Substitutions in a minibinder against a Bacillota DksA C4-type domain-containing protein

The binder covered a long, mostly helical face of the target, a DksA C4-type domain-containing protein from Bacillota, where hydrophobic side chains lay among charged ones. The 88-residue starting design ran its long fourth helix along this face, with helix 2 and the preceding loop alongside. All structures and binding changes described here are computational predictions, not experimental observations.

Target: MMIINPNEDYFKQKLEWVAQRMAALEEIEARLQEMRSLAVYARDNYIDRDMARAFNTRLQVLQQEIIELDEQTRVFCLDCQ

Starting design: SAKEALLRARTQVEIPPPFESLAQIFRPRVGERYRIYRSELGSASNGDESEVSRIAPSIAEEEEEEEEEEEKLLELIEEILEILKKLA

The two are predicted to dock like this:
Amino acid sequence: MMIINPNEDYFKQKLEWVAQRMAALEEIEARLQEMRSLAVYARDNYIDRDMARAFNTRLQVLQQEIIELDEQTRVFCLDCQ
Amino acid sequence: SAKEALLRARTQVEIPPPFESLAQIFRPRVGERYRIYRSELGSASNGDESEVSRIAPSIAEEEEEEEEEEEKLLELIEEILEILKKLA
Repeated sequence: MMIINPNEDYFKQKLEWVAQRMAALEEIEARLQEMRSLAVYARDNYIDRDMARAFNTRLQVLQQEIIELDEQTRVFCLDCQ
Repeated sequence: SAKEALLRARTQVEIPPPFESLAQIFRPRVGERYRIYRSELGSASNGDESEVSRIAPSIAEEEEEEEEEEEKLLELIEEILEILKKLA
């Protein structure tokens, strides 16, 4: 009779999940870098009303994408059933 | 009141309303995953010969890298907040 080690399978899946989390964090970083670029531009330059509105819209979209990326990888799958 | 009119004429970039809560995503997580790993590593050292003893160090390395990345993201979020607060 073969005995399967459930700790070994759990840790393998956890390692895969950590890799997925890292990939998501890199995508989050890219979006934060764009948000920083928008903020820095607004700090250093005159922005008219239409451009400020466009910046605010873009900031909100980027934030929403960051939230979604985080939520997709926030909890290890075996714990979220 | 001319100063007030000038301020009203300048459209400013605003902090997205939930952005401060975004910072909370990472702040409480620093260190937590490392503690979980240490608890699991102790349990794994009592198990059968298996890939667990080979995998657990890799998990620790990956979780440490993940924690470092989360700290970087938190610092970046705080920098963005500081810039935006001065514009608001």

Each variant was built on and compared with the reference, the best design up to that point. Residues belong to the binder unless marked as the target's.

(1) With T11->Y and E66->T, predicted binding was about the same. In helix 4, T66 kept the packing against target M22 and L25 but lost the salt bridge to target R21, while Y11, in a loop, reached target R49. Either both changes mattered little or they offset each other.

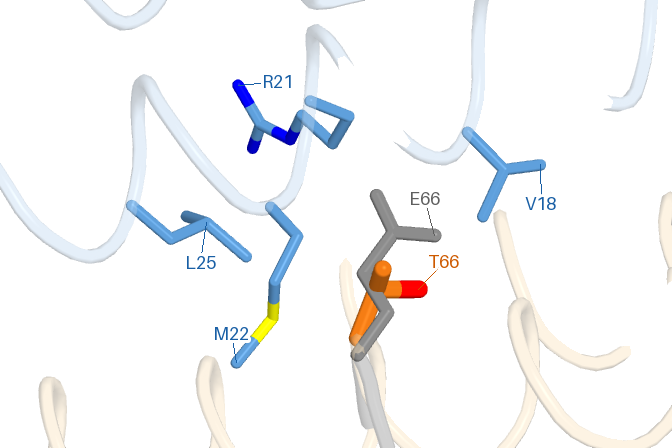
E66->T beside target V18, R21, M22 and L25, with the old side chain gray, the new one orange and target residues blue. Throughout, dashed lines are the polar contacts of just the one model drawn; the text follows the consensus of the predictions, so the two can differ.

(2) R33->K, E66->Q and E69->R left the modelled interface no better or worse. K33 withdrew from target W17 and R21, and Q66 could not form the salt bridge to target R21. R69 exchanged a like-charge approach to target E29 for a salt bridge to target E26, without net benefit.

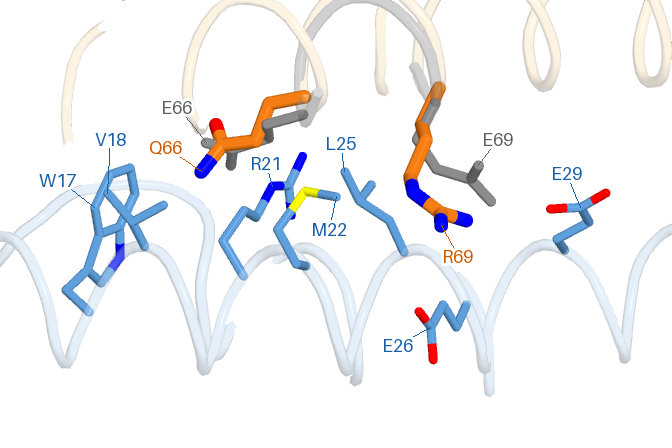
E66->Q and E69->R with target R21, M22, L25, E26 and E29.

(3) I25->R, A56->L and L84->F were predicted to improve binding. In helix 2, I25 had only grazed target D70, whereas R25 formed salt bridges with target D70 and E71 and a backbone hydrogen bond to target R74, despite their like charge. R29 lost its own bridge to target D70. In helix 4, L56 reached target F11, with which alanine had made no steady contact, and F84 added target L59 to its packing on target A39. Charge pairing and fuller hydrophobic packing could both have contributed. All three substitutions entered the reference.

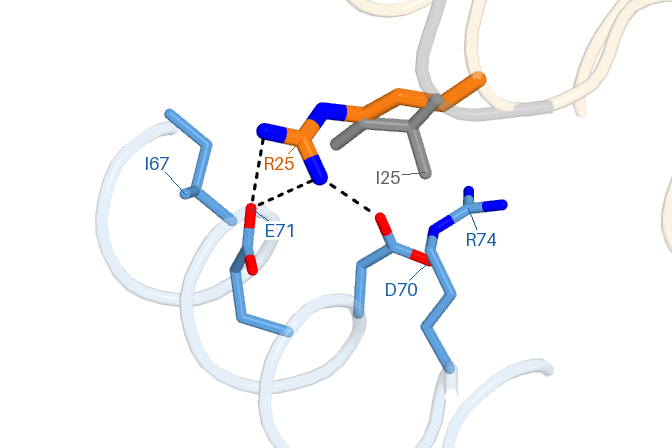
I25->R with target I67, D70, E71 and R74.

(4) The variant carrying P16->Y, R29->D and I80->F was predicted to bind much more weakly, and could not be placed reliably on the target. In the reference, loop residue P16 lay against target M35, L59, Q60 and Q63, I80 against target L32 and R36, and R29 near target R74. Aromatic rings may have been too bulky for the two packed sites, but no single substitution could be blamed.

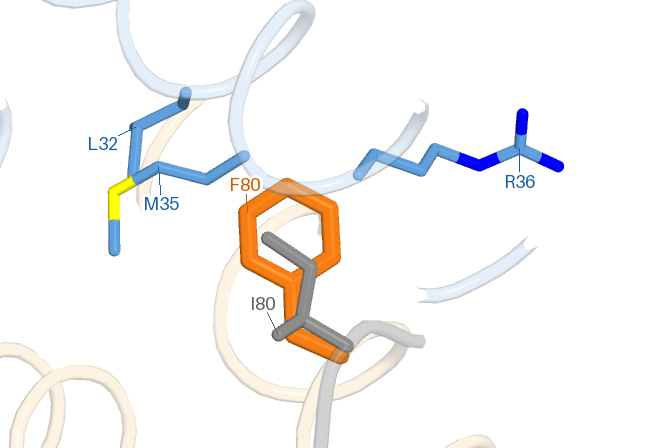
I80->F with target L32, M35 and R36.

(5) After I80->K and L87->I, the modelled interface deteriorated sharply. The binder adopted a different pose, in which K80 retained target L32 but not R36, and I87 had left target A42 and R43. Lysine plausibly suited position 80 poorly, bringing a positive charge between a leucine and an arginine, although the effect of I87 was not separated.

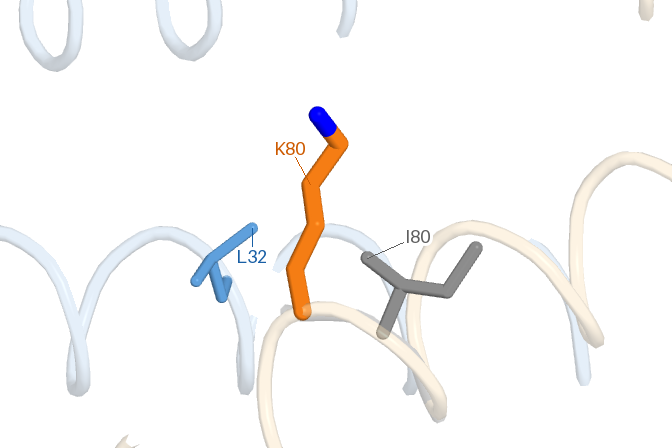
I80->K with target L32, the old binder overlaid on the new pose.

(6) L22->T, I55->L and L76->I were expected to reduce affinity. L22, in helix 2, had packed against target I66, which the smaller, polar threonine only brushed. In helix 4, L55 kept target F11 and K12 but lost L15, and I76 traded target Q33 and R36 for E29 while keeping L32. Thinner hydrophobic packing was a likely cause.

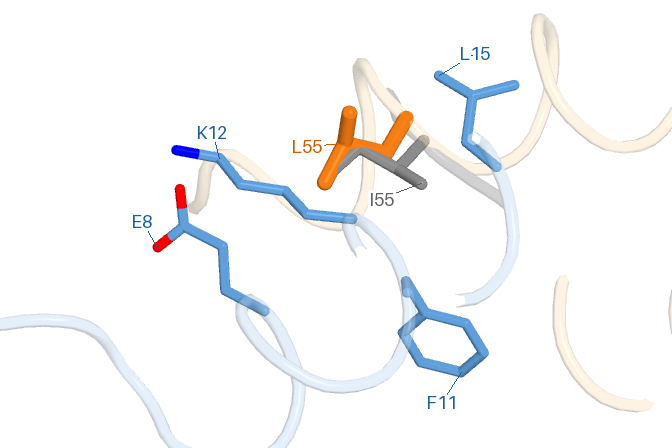
I55->L with target E8, F11, K12 and L15.

(7) L6->F, E49->N and E70->Y made no appreciable difference to predicted binding. F6 and N49 stayed at the margins of the interface. Y70 replaced the salt bridge to target R21 with a hydrogen bond and still lay against target L25, suggesting that this position did not require a charge.

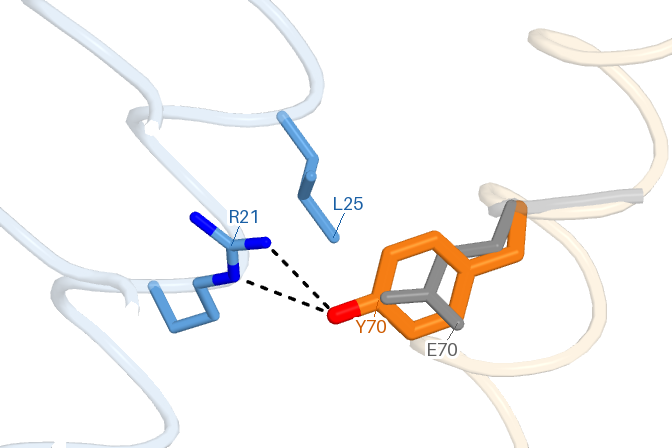
E70->Y with target R21 and L25.

(8) Predicted binding was far weaker with S45->T, I59->M and I83->F. M59 lost target L15, and nearby V52 lost target E8 and F11, although loop residue T45 gained target F11. At the other end of helix 4, F83 added target R36 and V40 to its contacts with target A39 and R43. The new contacts may have come at the cost of the helix's fit, but they did not clearly explain so large a decline.

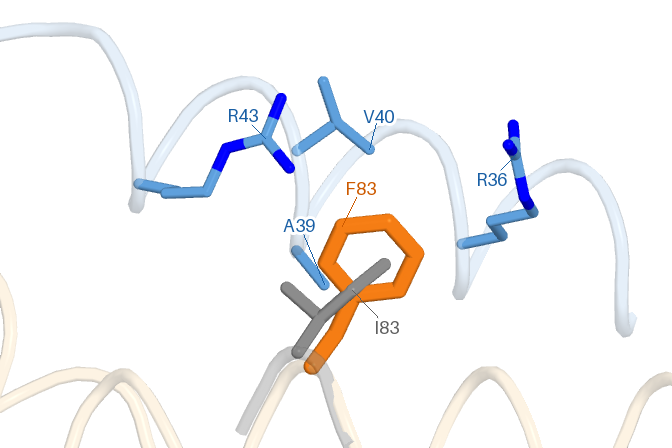
I83->F with target R36, A39, V40 and R43.

(9) Q12->V, E69->K and L76->I were predicted to leave affinity essentially unchanged. V12 preserved the hydrogen bond to target N56, which used the loop's backbone. K69 turned a like-charge approach to target E29 into a salt bridge, and I76 touched only target L32. Tolerance of I76 here pointed to L22->T or I55->L as the likelier liability in variant 6.

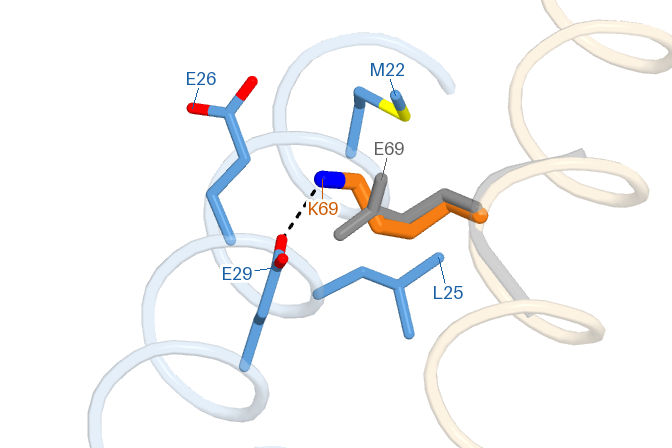
E69->K with target M22, L25, E26 and E29.

(10) A9->F and E79->Y were predicted to impair binding severely. The pose shifted: position 9, in helix 1, moved from the fringe of target I47 to target L25, and Y79 lay against target Q63, without the glutamate's salt bridge to target R36. Loss of that bridge, or the bulk of either ring, may have unsettled the original arrangement.

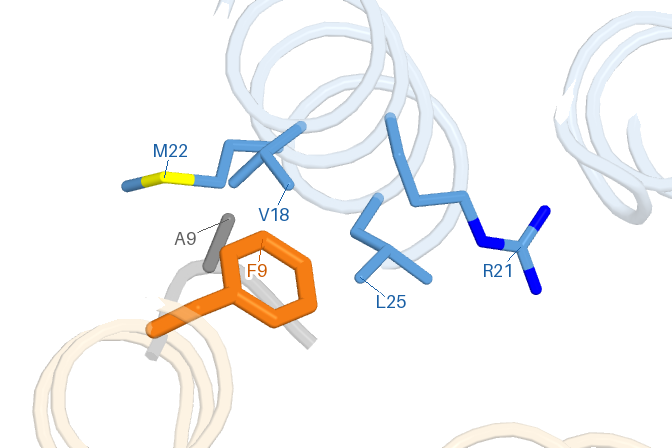
A9->F with target V18, R21, M22 and L25, the old binder overlaid on the new pose.

(11) With P18->G and S58->R, the design was predicted to bind more tightly. The contacts offered little explanation. G18, in the loop before helix 2, largely let go of target Q63, and F19 lost its backbone hydrogen bond to that residue. R58 lay against target L15, as serine had. A more flexible loop or a longer side chain over the leucine might have helped. Both substitutions were carried into the reference.

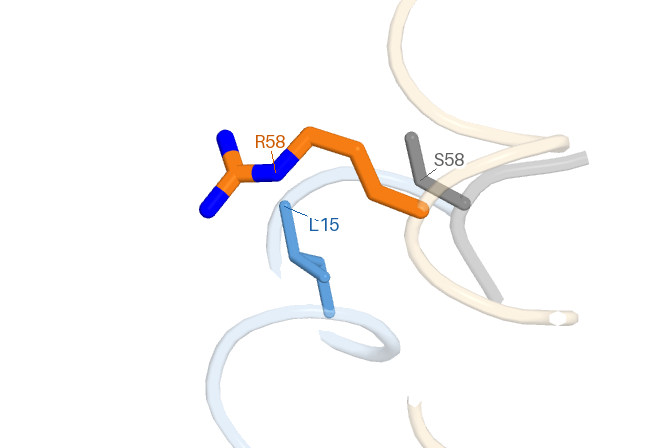
S58->R with target L15.

(12) A9->G, R10->E and Q12->V neither enhanced nor reduced expected affinity. Positions 9 and 10 had little or no target contact, which probably explained why even a charge reversal was tolerated. V12 again kept the backbone hydrogen bond to target N56.

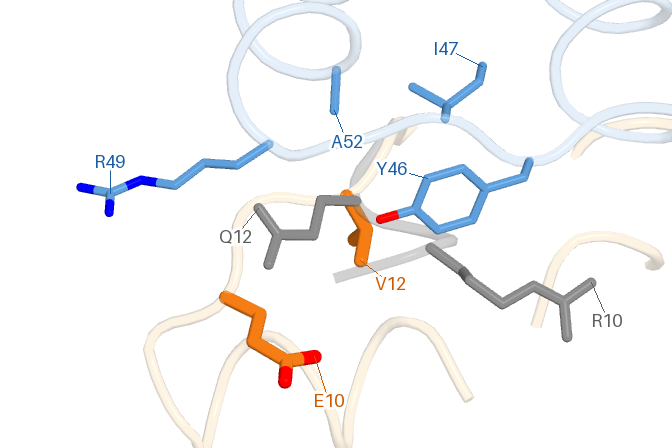
Q12->V and R10->E with target Y46, I47, R49 and A52.

(13) For V52->A and E69->Q, predicted binding stayed level. A52 gave up most of the valine's packing on target E8 and F11. Q69 removed a like-charge pairing and formed hydrogen bonds to target E29 and the backbone of target L25, while K72 bridged to target E29.

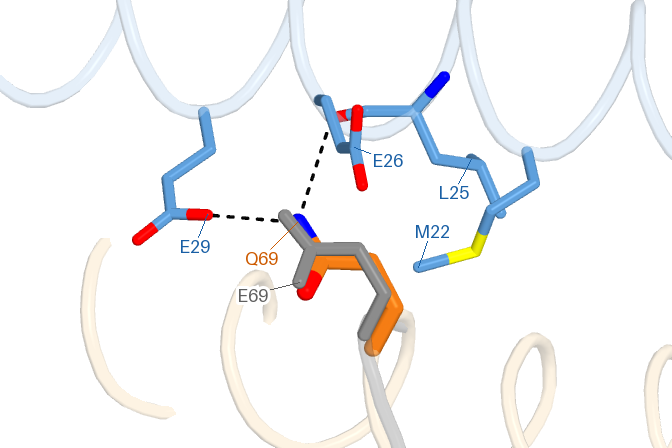
E69->Q with target M22, L25, E26 and E29.

(14) The modelled interface held steady with E51->P, E69->Q and F84->L. P51 kept contact with target E8 without the like charge, and Q69 repeated its hydrogen bonds. L84 lost target L59, so the ring introduced in variant 3 appeared dispensable, at least in this combination.

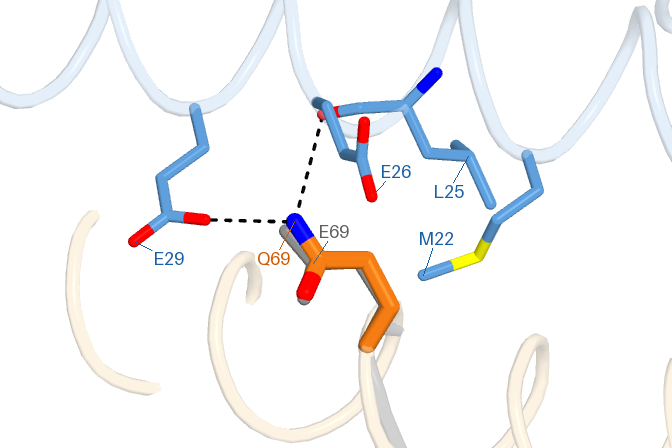
E69->Q with target M22, L25, E26 and E29.

(15) E66->K, E70->R and I83->T had no clear effect on predicted binding. K66 lay along target W17, V18, R21 and L25, while R70 lost steady contact, including the salt bridge to target R21. Pairing with that arginine thus seemed inessential. The small T83 still packed against target A39 and R43 and also met V40.

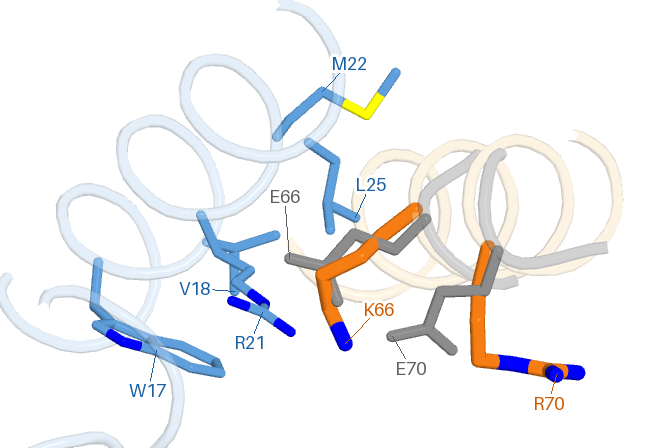
E66->K and E70->R with target W17, V18, R21, M22 and L25.

(16) The E40->D and V52->A variant was expected to bind about as well as the reference. Neither acid at position 40, in helix 3, made steady target contact. A52 kept target F11 but lost E8, a further sign that a small side chain sufficed there.

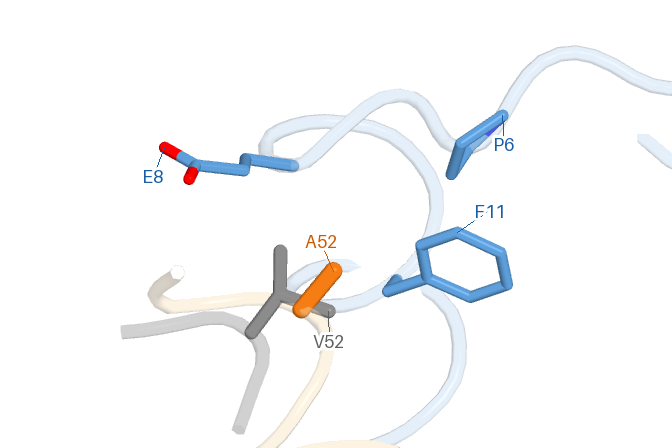
V52->A with target P6, E8 and F11.

(17) Following E40->Q, E65->Q and E66->D, predicted affinity was little changed. Q40 stayed off the interface, and Q65 skimmed target M22 as glutamate had. The shorter D66 lost target R21 but retained M22 and L25, consistent with a permissive position.

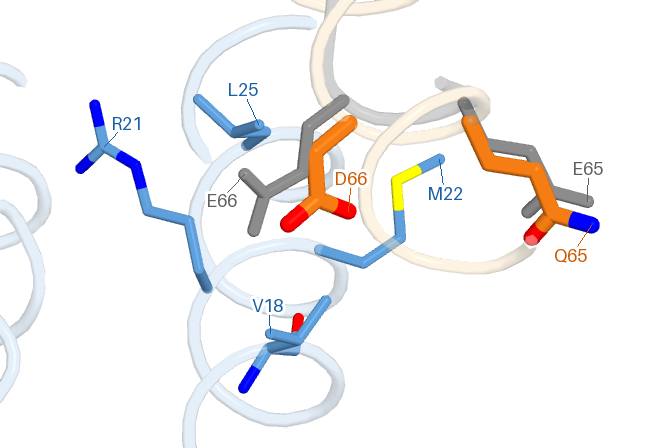
E66->D and E65->Q with target V18, R21, M22 and L25.

(18) A9->G with E69->Q gave comparable predicted binding. G9 lost a marginal contact with target R49, and Q69 once more formed hydrogen bonds to target L25 and E29. As in variants 15 and 17, the backbone hydrogen bond from R25 to target R74 disappeared without evident cost.

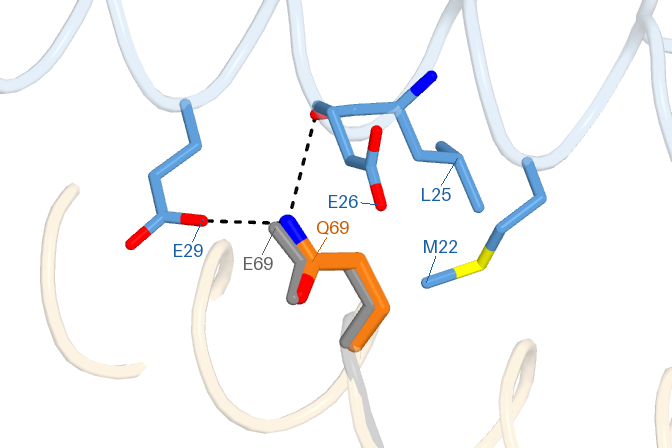
E69->Q with target M22, L25, E26 and E29.

(19) A9->G, R35->A and I36->V did not noticeably alter predicted binding. Position 9 was peripheral, and positions 35 and 36, in helix 3, made no steady target contact before or after, so there was probably little to lose.

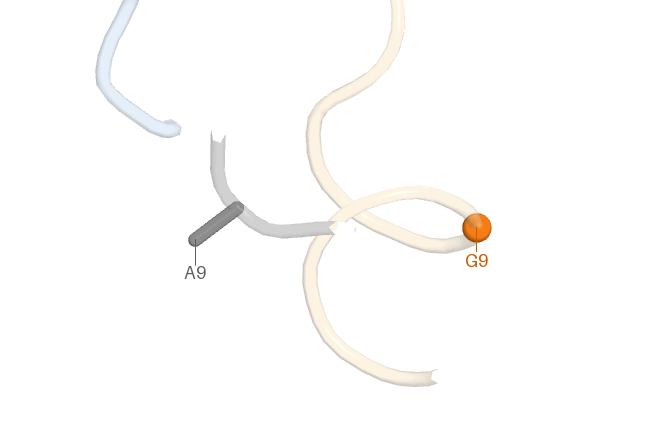
A9->G, the old binder overlaid on the new pose, with no target residue close enough to be drawn.

The best design was variant 11, which combined I25->R, A56->L and L84->F with P18->G and S58->R. It was predicted to bind far more tightly than the starting design, and its interface was modelled with confidence.

Final design: SAKEALLRARTQVEIPPGFESLAQRFRPRVGERYRIYRSELGSASNGDESEVSRILPRIAEEEEEEEEEEEKLLELIEEILEIFKKLA

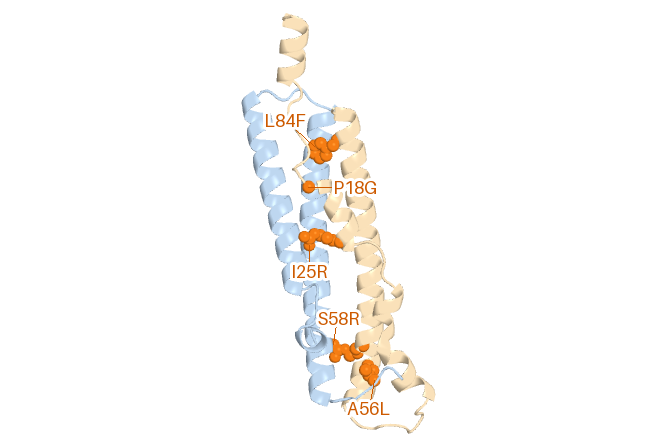
The whole final complex, with the target pale blue, the binder pale orange and side chains that differ from the start as orange spheres.

The predictions favored hydrophobic coverage along the target's helices. I55, L56 and I59 covered the patch around target F11 and L15, and L73, L76, I77 and I80 surrounded target L32. I83, F84 and L87 lay against the stretch from target A39 to R43. Alongside, P16, F19, L22 and F26 packed against the surface containing target I28, M35, L59 and I66, and the loop backbone bonded to target N56. The favored designs also paired R25 with target D70 and E71, kept E79 against target R36, and carried glycine at 18 and arginine at 58. Changing the charge at 66, 69 or 70 brought no net predicted gain, and position 52 tolerated alanine.

The predictions argued against aromatic rings at 9, 16, 79, 80 and 83, lysine at 80, threonine at 22, and replacements at 55 or 59 that lost target L15. Because every variant combined substitutions, these preferences and cautions remained inferences about the individual positions.